User: Which surface does this nanobody cover on its target, an AlpA family transcriptional regulator?

Target: MGEEEVPGPLVGAAEIQDMLGVSRSRFRQIILLPRFPKPFQKLIGGSVWLRSDVEAYIRDYRRPKPPADEDEQG

Starting nanobody: QVQLVESGGGLVQTGDSLRLSCAASGRTVSTYILGWFRQAPGKERELVAAINSDGSRTYYADFAKGRFTISRDNAKNMLYLRMSSLKPEDTAVYYCAAIKLKAGGGFSYDDAYWGQGTQVTVSS

Here is the predicted structure of the unmutated complex.
Amino acid sequence: MGEEEVPGPLVGAAEIQDMLGVSRSRFRQIILLPRFPKPFQKLIGGSVWLRSDVEAYIRDYRRPKPPADEDEQG
Amino acid sequence: QVQLVESGGGLVQTGDSLRLSCAASGRTVSTYILGWFRQAPGKERELVAAINSDGSRTYYADFAKGRFTISRDNAKNMLYLRMSSLKPEDTAVYYCAAIKLKAGGGFSYDDAYWGQGTQVTVSS
Repeated sequence: MGEEEVPGPLVGAAEIQDMLGVSRSRFRQIILLPRFPKPFQKLIGGSVWLRSDVEAYIRDYRRPKPPADEDEQG
Repeated sequence: QVQLVESGGGLVQTGDSLRLSCAASGRTVSTYILGWFRQAPGKERELVAAINSDGSRTYYADFAKGRFTISRDNAKNMLYLRMSSLKPEDTAVYYCAAIKLKAGGGFSYDDAYWGQGTQVTVSS
């Protein structure tokens, strides 16, 4: 059954790495950028964000599959 | 262990307001993200609103924005949903949920606690 999937508006590190298409190392760099949205809930072991905030960040600052841009973190 | 009990549902008319309450028992809810979900017959359960552990951040589904207000009282272990300008499409069973995040920031409903639900019916 599909009800165990994370359906919605709250995303954590694993979900965001998948959304961005980046490694854990690159994810850690990206979340320190001033333009990356602040968390919905901060925890010592990790943070949770609103999916809509991350989607807005992607829309505004990440380019879908264009030629390589220097905006990408590596 | 957390147990959640919703109350405040009922039959109301279009345009009415209603306040749902959720009482937690057991451990304090101060460490949880809390949320309200709803489920209409034949539909999947959907998030209505969420509030972080200290109440400083909230989220609302598009259909709830401007009409619903989530709040919490950590001293009393209570979660609330004030619903105004109710419409027939708001008819559903409303569920309270307490979500505890995994270490490392992973997110799983396996770690959530759910209430039994309270019925809200909005007539034309």

Advisor: It covers a largely hydrophobic patch of strands and loops, including target Pro9, Leu10, Phe40, Leu43, Val48 and Leu50, with polar contacts at Gln41 and Asp53. Numbering is sequential along each chain, not by an antibody scheme. Structures and binding changes alike are computed, not measured in a lab.

User: Taking the start as the reference, what does Leu101Met in CDR3 do?

Advisor: It ranks about the same, so the reference stays. Methionine rests against target Leu43 and Val48 as leucine does, suggesting that either hydrophobic side chain suits this spot.

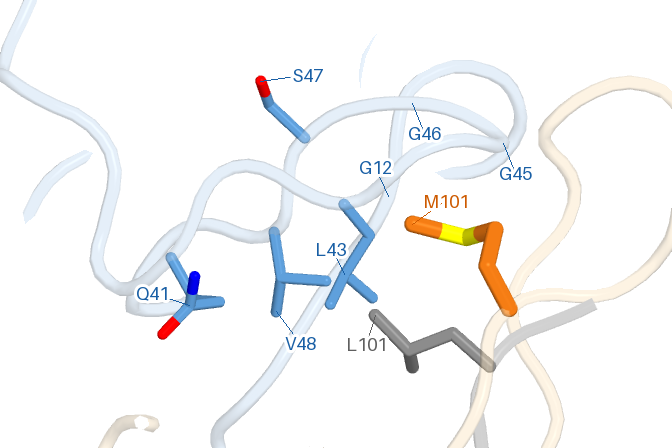
Leu101Met near target Leu43 and Val48, with the old side chain gray, the new one orange and target residues blue. The close-ups each come from a single predicted structure, whose polar contacts are dashed; some don't hold up in repeat predictions, and the text doesn't count them.

User: And Asn52Asp + Tyr59Lys + Gly105Gln?

Advisor: The design ranks lower and cannot be placed reliably. In the reference's CDR2, Asn52 hydrogen-bonds to the backbone of target Phe40, and Tyr59 covers target Pro9 and Leu50. Charges may suit these sites poorly, but no mutation is isolated.

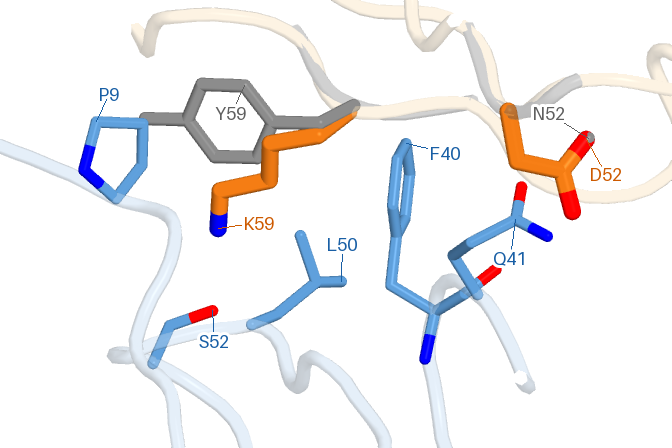
Tyr59Lys and Asn52Asp, overlaid on the reference pose, near target Pro9, Phe40 and Leu50.

User: What about Ala50Gly + Thr58Tyr + Gly105Arg?

Advisor: Predicted affinity is essentially unchanged, and none is kept. All three positions only graze the target before and after, although binder Gly106 gains a backbone hydrogen bond to target Glu15.

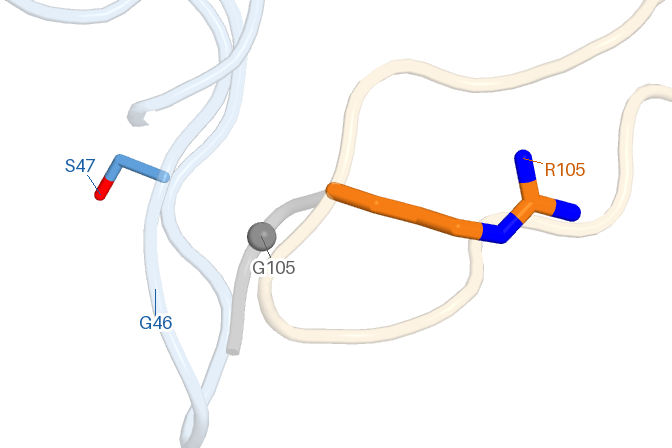
Gly105Arg near target Gly46 and Ser47.

User: How does Tyr59Phe + Leu101Tyr + Ser108Ala + Asp110Tyr fare?

Advisor: It ranks about level with the reference, which stays. Phe59 still covers target Pro9 and Leu50, so that contact seems not to need the hydroxyl. The pose shifts, and Tyr101 meets target Leu43 and Gly46 instead of Leu43 and Val48.

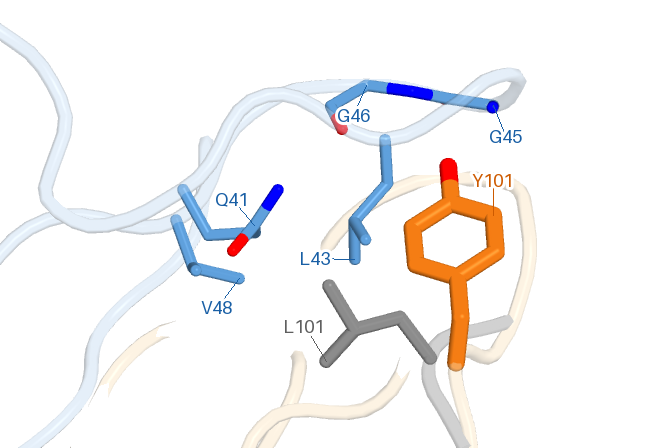
Leu101Tyr near target Leu43, Gly46 and Val48.

User: And Asn52Ile + Ser53Tyr + Gly104Leu?

Advisor: This ranks worse, with no dependable pose. Isoleucine cannot make Asn52's side-chain hydrogen bond, and tyrosine may be too bulky where Ser53 bonds to target Gln41.

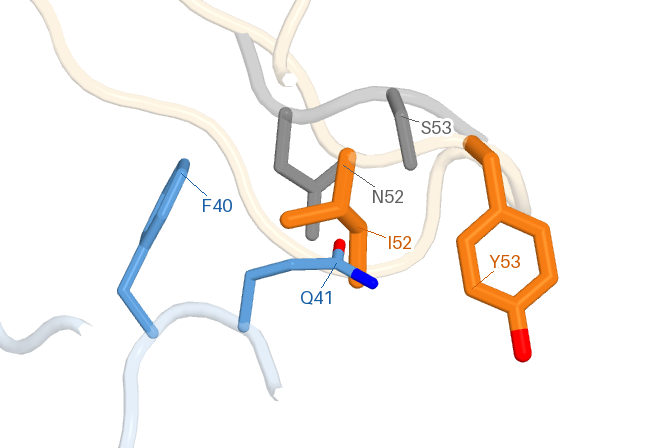
Asn52Ile and Ser53Tyr beside target Phe40 and Gln41.

User: What happens with Ser53Asn + Tyr59Lys + Asp110Asn?

Advisor: Predicted affinity decreases, and the binder's placement is uncertain. Lysine again replaces the ring over target Pro9 and Leu50, a plausible cost that cannot be separated from the other mutations.

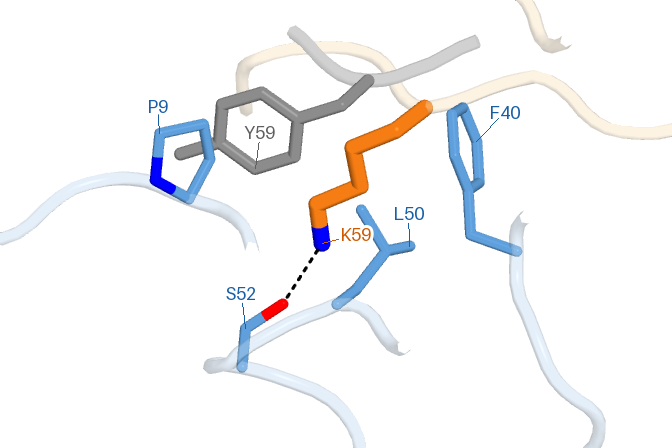
Tyr59Lys near target Pro9 and Leu50.

User: What about Leu101Met + Lys102Ile + Gly106Ser?

Advisor: The modelled interface improves, making this the reference. The pose shifts: Ile102 settles on target Leu43 and Val48, whereas lysine had no stable contact, and Met101 now only brushes the target. Binder Gly105 gains backbone hydrogen bonds with Ala13 and Ala14 in a target helix, and binder Ala50 meets target Phe40. Since Leu101Met alone is neutral, the hydrophobic Ile102 is a likely contributor, though Ser106 may also help.

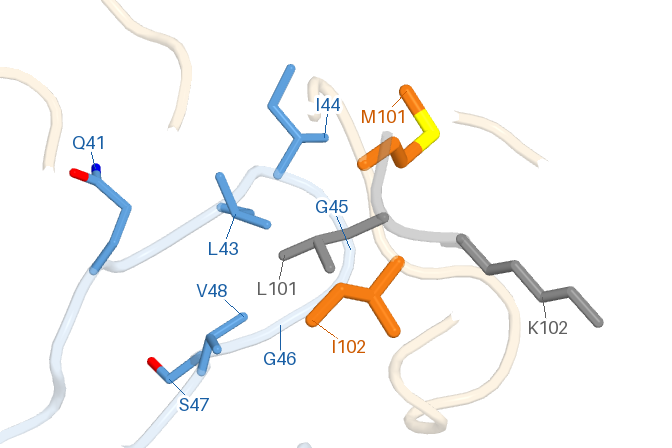
Leu101Met and Lys102Ile near target Leu43, Ile44 and Val48.

User: From there, what does Ile33Gln + Asn52Asp + Gly105Pro + Phe107Ile do?

Advisor: It ranks far lower, and no reliable pose emerges. Glutamine puts a polar group where CDR1's Ile33 contacts target Phe40, Gln41, Leu43 and Val48. Proline may distort the backbone bonded to the target helix, and the ring against target Leu10, Val11 and Val48 is gone. Any of these, or Asp52, could contribute.

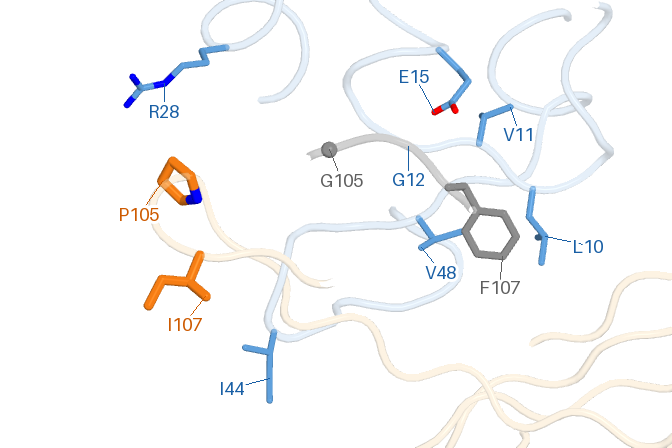
Phe107Ile and Gly105Pro, overlaid on the reference pose, near target Leu10, Val11 and Val48.

User: And Ile102Pro alone?

Advisor: The design ranks worse. Proline loses isoleucine's contact with target Leu43 and Val48, and a new hydrogen bond from binder Ser106 to target Glu15 apparently does not compensate.

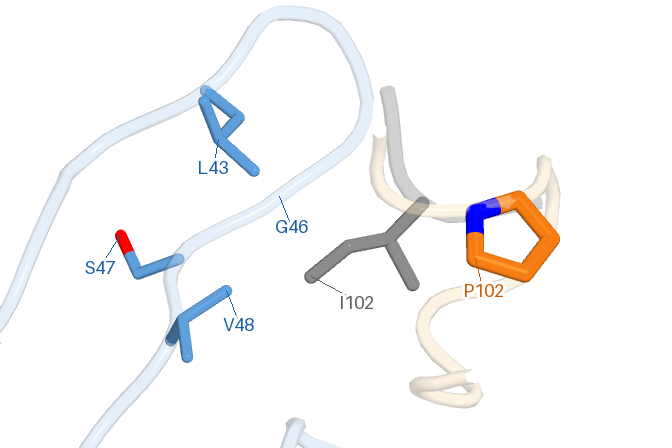
Ile102Pro near target Leu43 and Val48.

User: How about Asn52Ser + Ser53Asn + Ile102Met + Gly105Val?

Advisor: The modelled interface deteriorates. Ser52 lacks the hydrogen bond to target Phe40, Met102 leaves target Leu43 and Val48, and Val105 loses the backbone bonds to the helix. Asn53 keeps a backbone bond to target Gln41, and binder Thr31 gains one, but the losses seem to dominate.

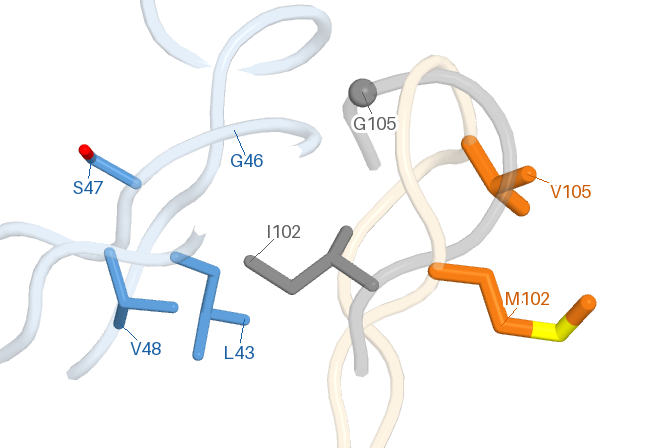
Gly105Val and Ile102Met near target Leu43, Gly46 and Val48.

User: What does Lys100Gly do?

Advisor: Predicted affinity increases, and the mutation is carried forward. Position 100 touches the target only lightly either way, but its neighbours gain: Met101 lies against target Ile44, and Ile102 hydrogen-bonds to that residue, backbone to backbone. Binder Thr31 also bonds to target Gln41. Glycine's flexibility probably lets CDR3 fit more closely along the target loop.

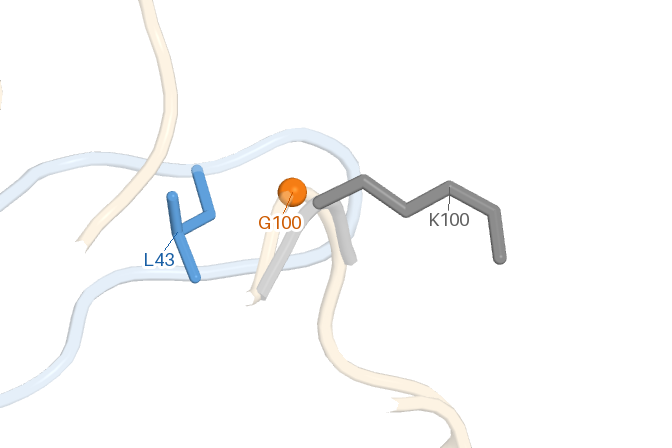
Lys100Gly beside target Leu43.

User: And Ser53Lys + Arg57Lys + Gly105Arg + Tyr109Met?

Advisor: It ranks higher and becomes the reference. Arg105 keeps the backbone bonds to the helix, lies against target Ala13, Ala14 and Arg24, and hydrogen-bonds to target Gln17, despite Arg24's like charge. Lys53 trades a side-chain hydrogen bond for packing against target Gln41. Lys57 retains the salt bridge to target Asp53, while Met109 makes no lasting contact.

Arg105 may explain the gain, but is not isolated. It appeared in a neutral design earlier, so any benefit may depend on the rearranged CDR3.

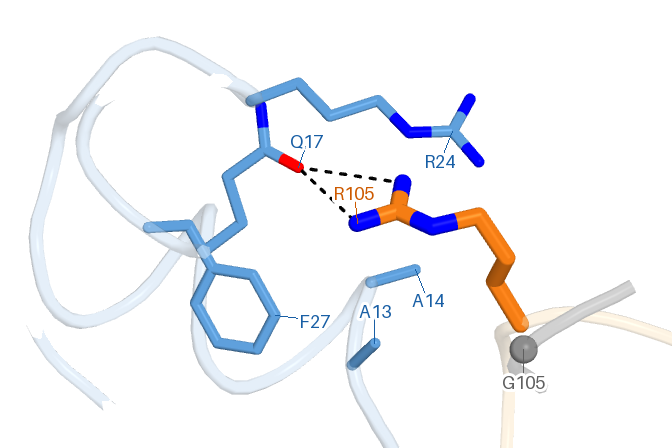
Gly105Arg near target Ala13, Ala14, Gln17 and Arg24.

User: What about Ile51Met + Arg105His + Ala112Gly?

Advisor: Predicted affinity decreases sharply. His105 merely grazes target Ala14, giving up arginine's hydrogen bonds and packing. The other two positions have little or no contact either way, which points to histidine, though indirect effects remain possible.

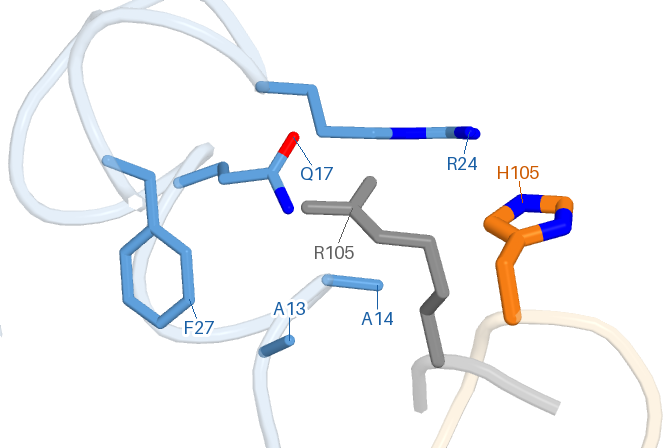
Arg105His near target Ala14, Gln17 and Arg24.

User: How does Phe107Lys fare?

Advisor: It ranks lower. The ring sits against target Leu10, Val11 and Val48, whereas lysine only skims target Glu5 and Glu15. Binder Gly100 and Arg105 also lose backbone bonds to target Ile44 and Ala13, respectively, suggesting that this hydrophobic anchor steadies the whole loop.

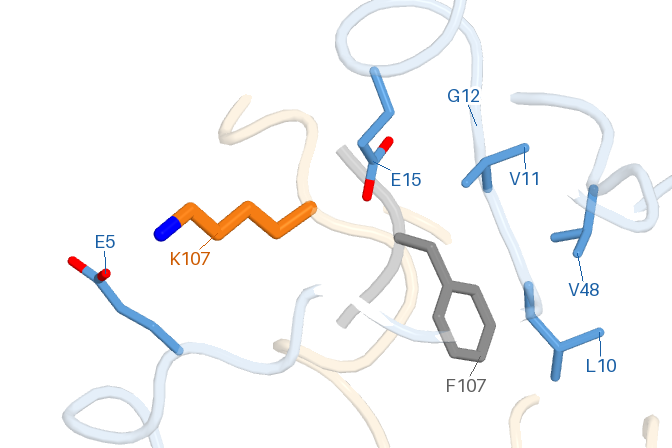
Phe107Lys near target Leu10, Val11, Glu15 and Val48.

User: And Asn52Arg + Arg105Thr + Phe107Leu?

Advisor: This design ranks worse. Leu107 preserves phenylalanine's contacts, and Arg52 still bonds to target Phe40. Thr105 keeps the backbone bonds but loses arginine's packing and its bond to target Gln17, a likely part of the cost.

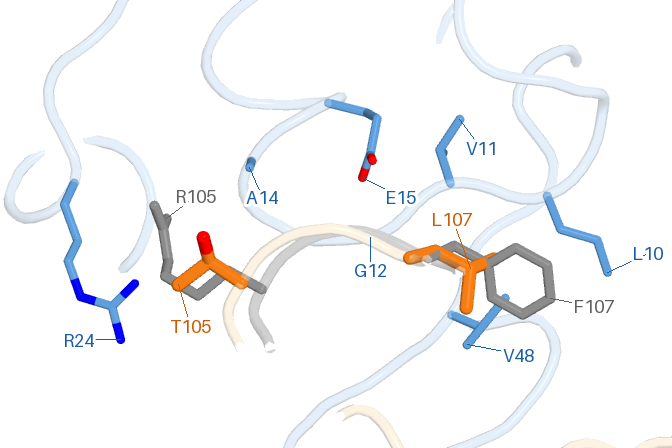
Arg105Thr and Phe107Leu near target Leu10, Ala14 and Arg24.

User: What happens with Asn52Tyr + Thr58Ile + Met101Leu?

Advisor: The modelled interface deteriorates greatly, leaving no trustworthy pose. Tyrosine may fit poorly where Asn52 meets target Phe40, and leucine may not reproduce methionine's contact with target Ile44, but the cause is unresolved.

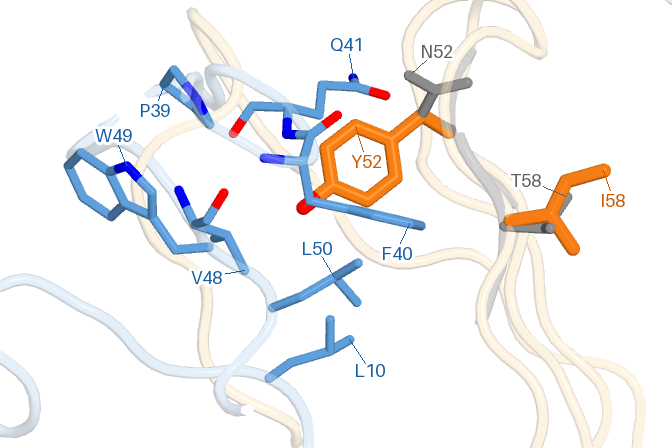
Asn52Tyr and Thr58Ile, overlaid on the reference pose, near target Phe40, Gln41 and Leu50.

User: And Asn52Arg + Gly100Leu + Gly104Tyr + Arg105Asn?

Advisor: It ranks far worse. Leu100 loses glycine's backbone bond to target Ile44, and Asn105 holds the helix backbone but no longer reaches target Gln17 or Arg24. Arg52 keeps asparagine's contacts, and Tyr104 finds no stable partner. Replacing both glycines may also restrict the loop.

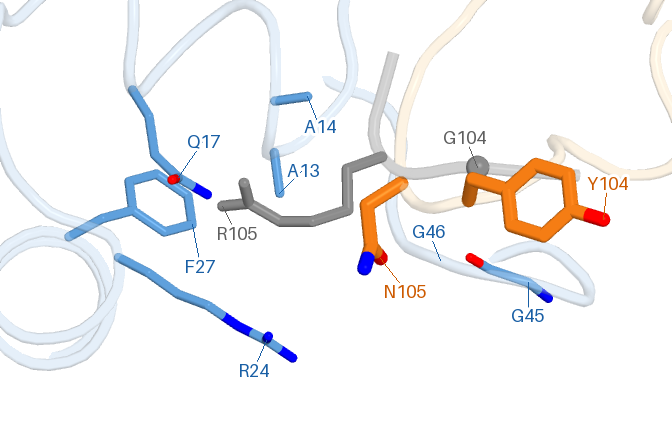
Arg105Asn and Gly104Tyr near target Ala13, Gln17, Arg24 and Gly45.

User: Which design is best overall?

Advisor: The one carrying Ser53Lys + Arg57Lys + Lys100Gly + Leu101Met + Lys102Ile + Gly105Arg + Gly106Ser + Tyr109Met. It ranks far higher than the start, with a confidently predicted interface.

Sequence: QVQLVESGGGLVQTGDSLRLSCAASGRTVSTYILGWFRQAPGKERELVAAINKDGSKTYYADFAKGRFTISRDNAKNMLYLRMSSLKPEDTAVYYCAAIGMIAGRSFSMDDAYWGQGTQVTVSS

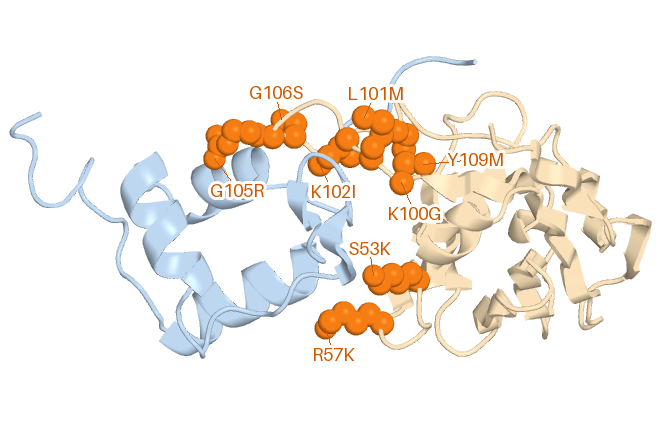
The whole complex, with the target pale blue, the binder pale orange and side chains that differ from the start as orange spheres.

User: What does this target want from a binder?

Advisor: The predictions favor a CDR3 whose backbone hydrogen-bonds to target Ile44, Ala13 and Ala14. That goes with a flexible Gly100, hydrophobic Met101 and Ile102, and a long Arg105 reaching target Gln17. Binder position 107 wants a hydrophobic side chain over target Leu10, Val11 and Val48.

Around target Phe40 and Gln41, they favor keeping the binder's hydrophobic Ile33 and hydrogen-bonding Asn52. Nearby, a positive charge at binder position 57 pairs with target Asp53, and an aromatic ring at 59 covers target Pro9 and Leu50.

The clearest things to avoid in the binder are proline at 102 and lysine at 107. Designs that replace Asn52 or Arg105, or put lysine at 59, also rank lower, though always alongside other mutations.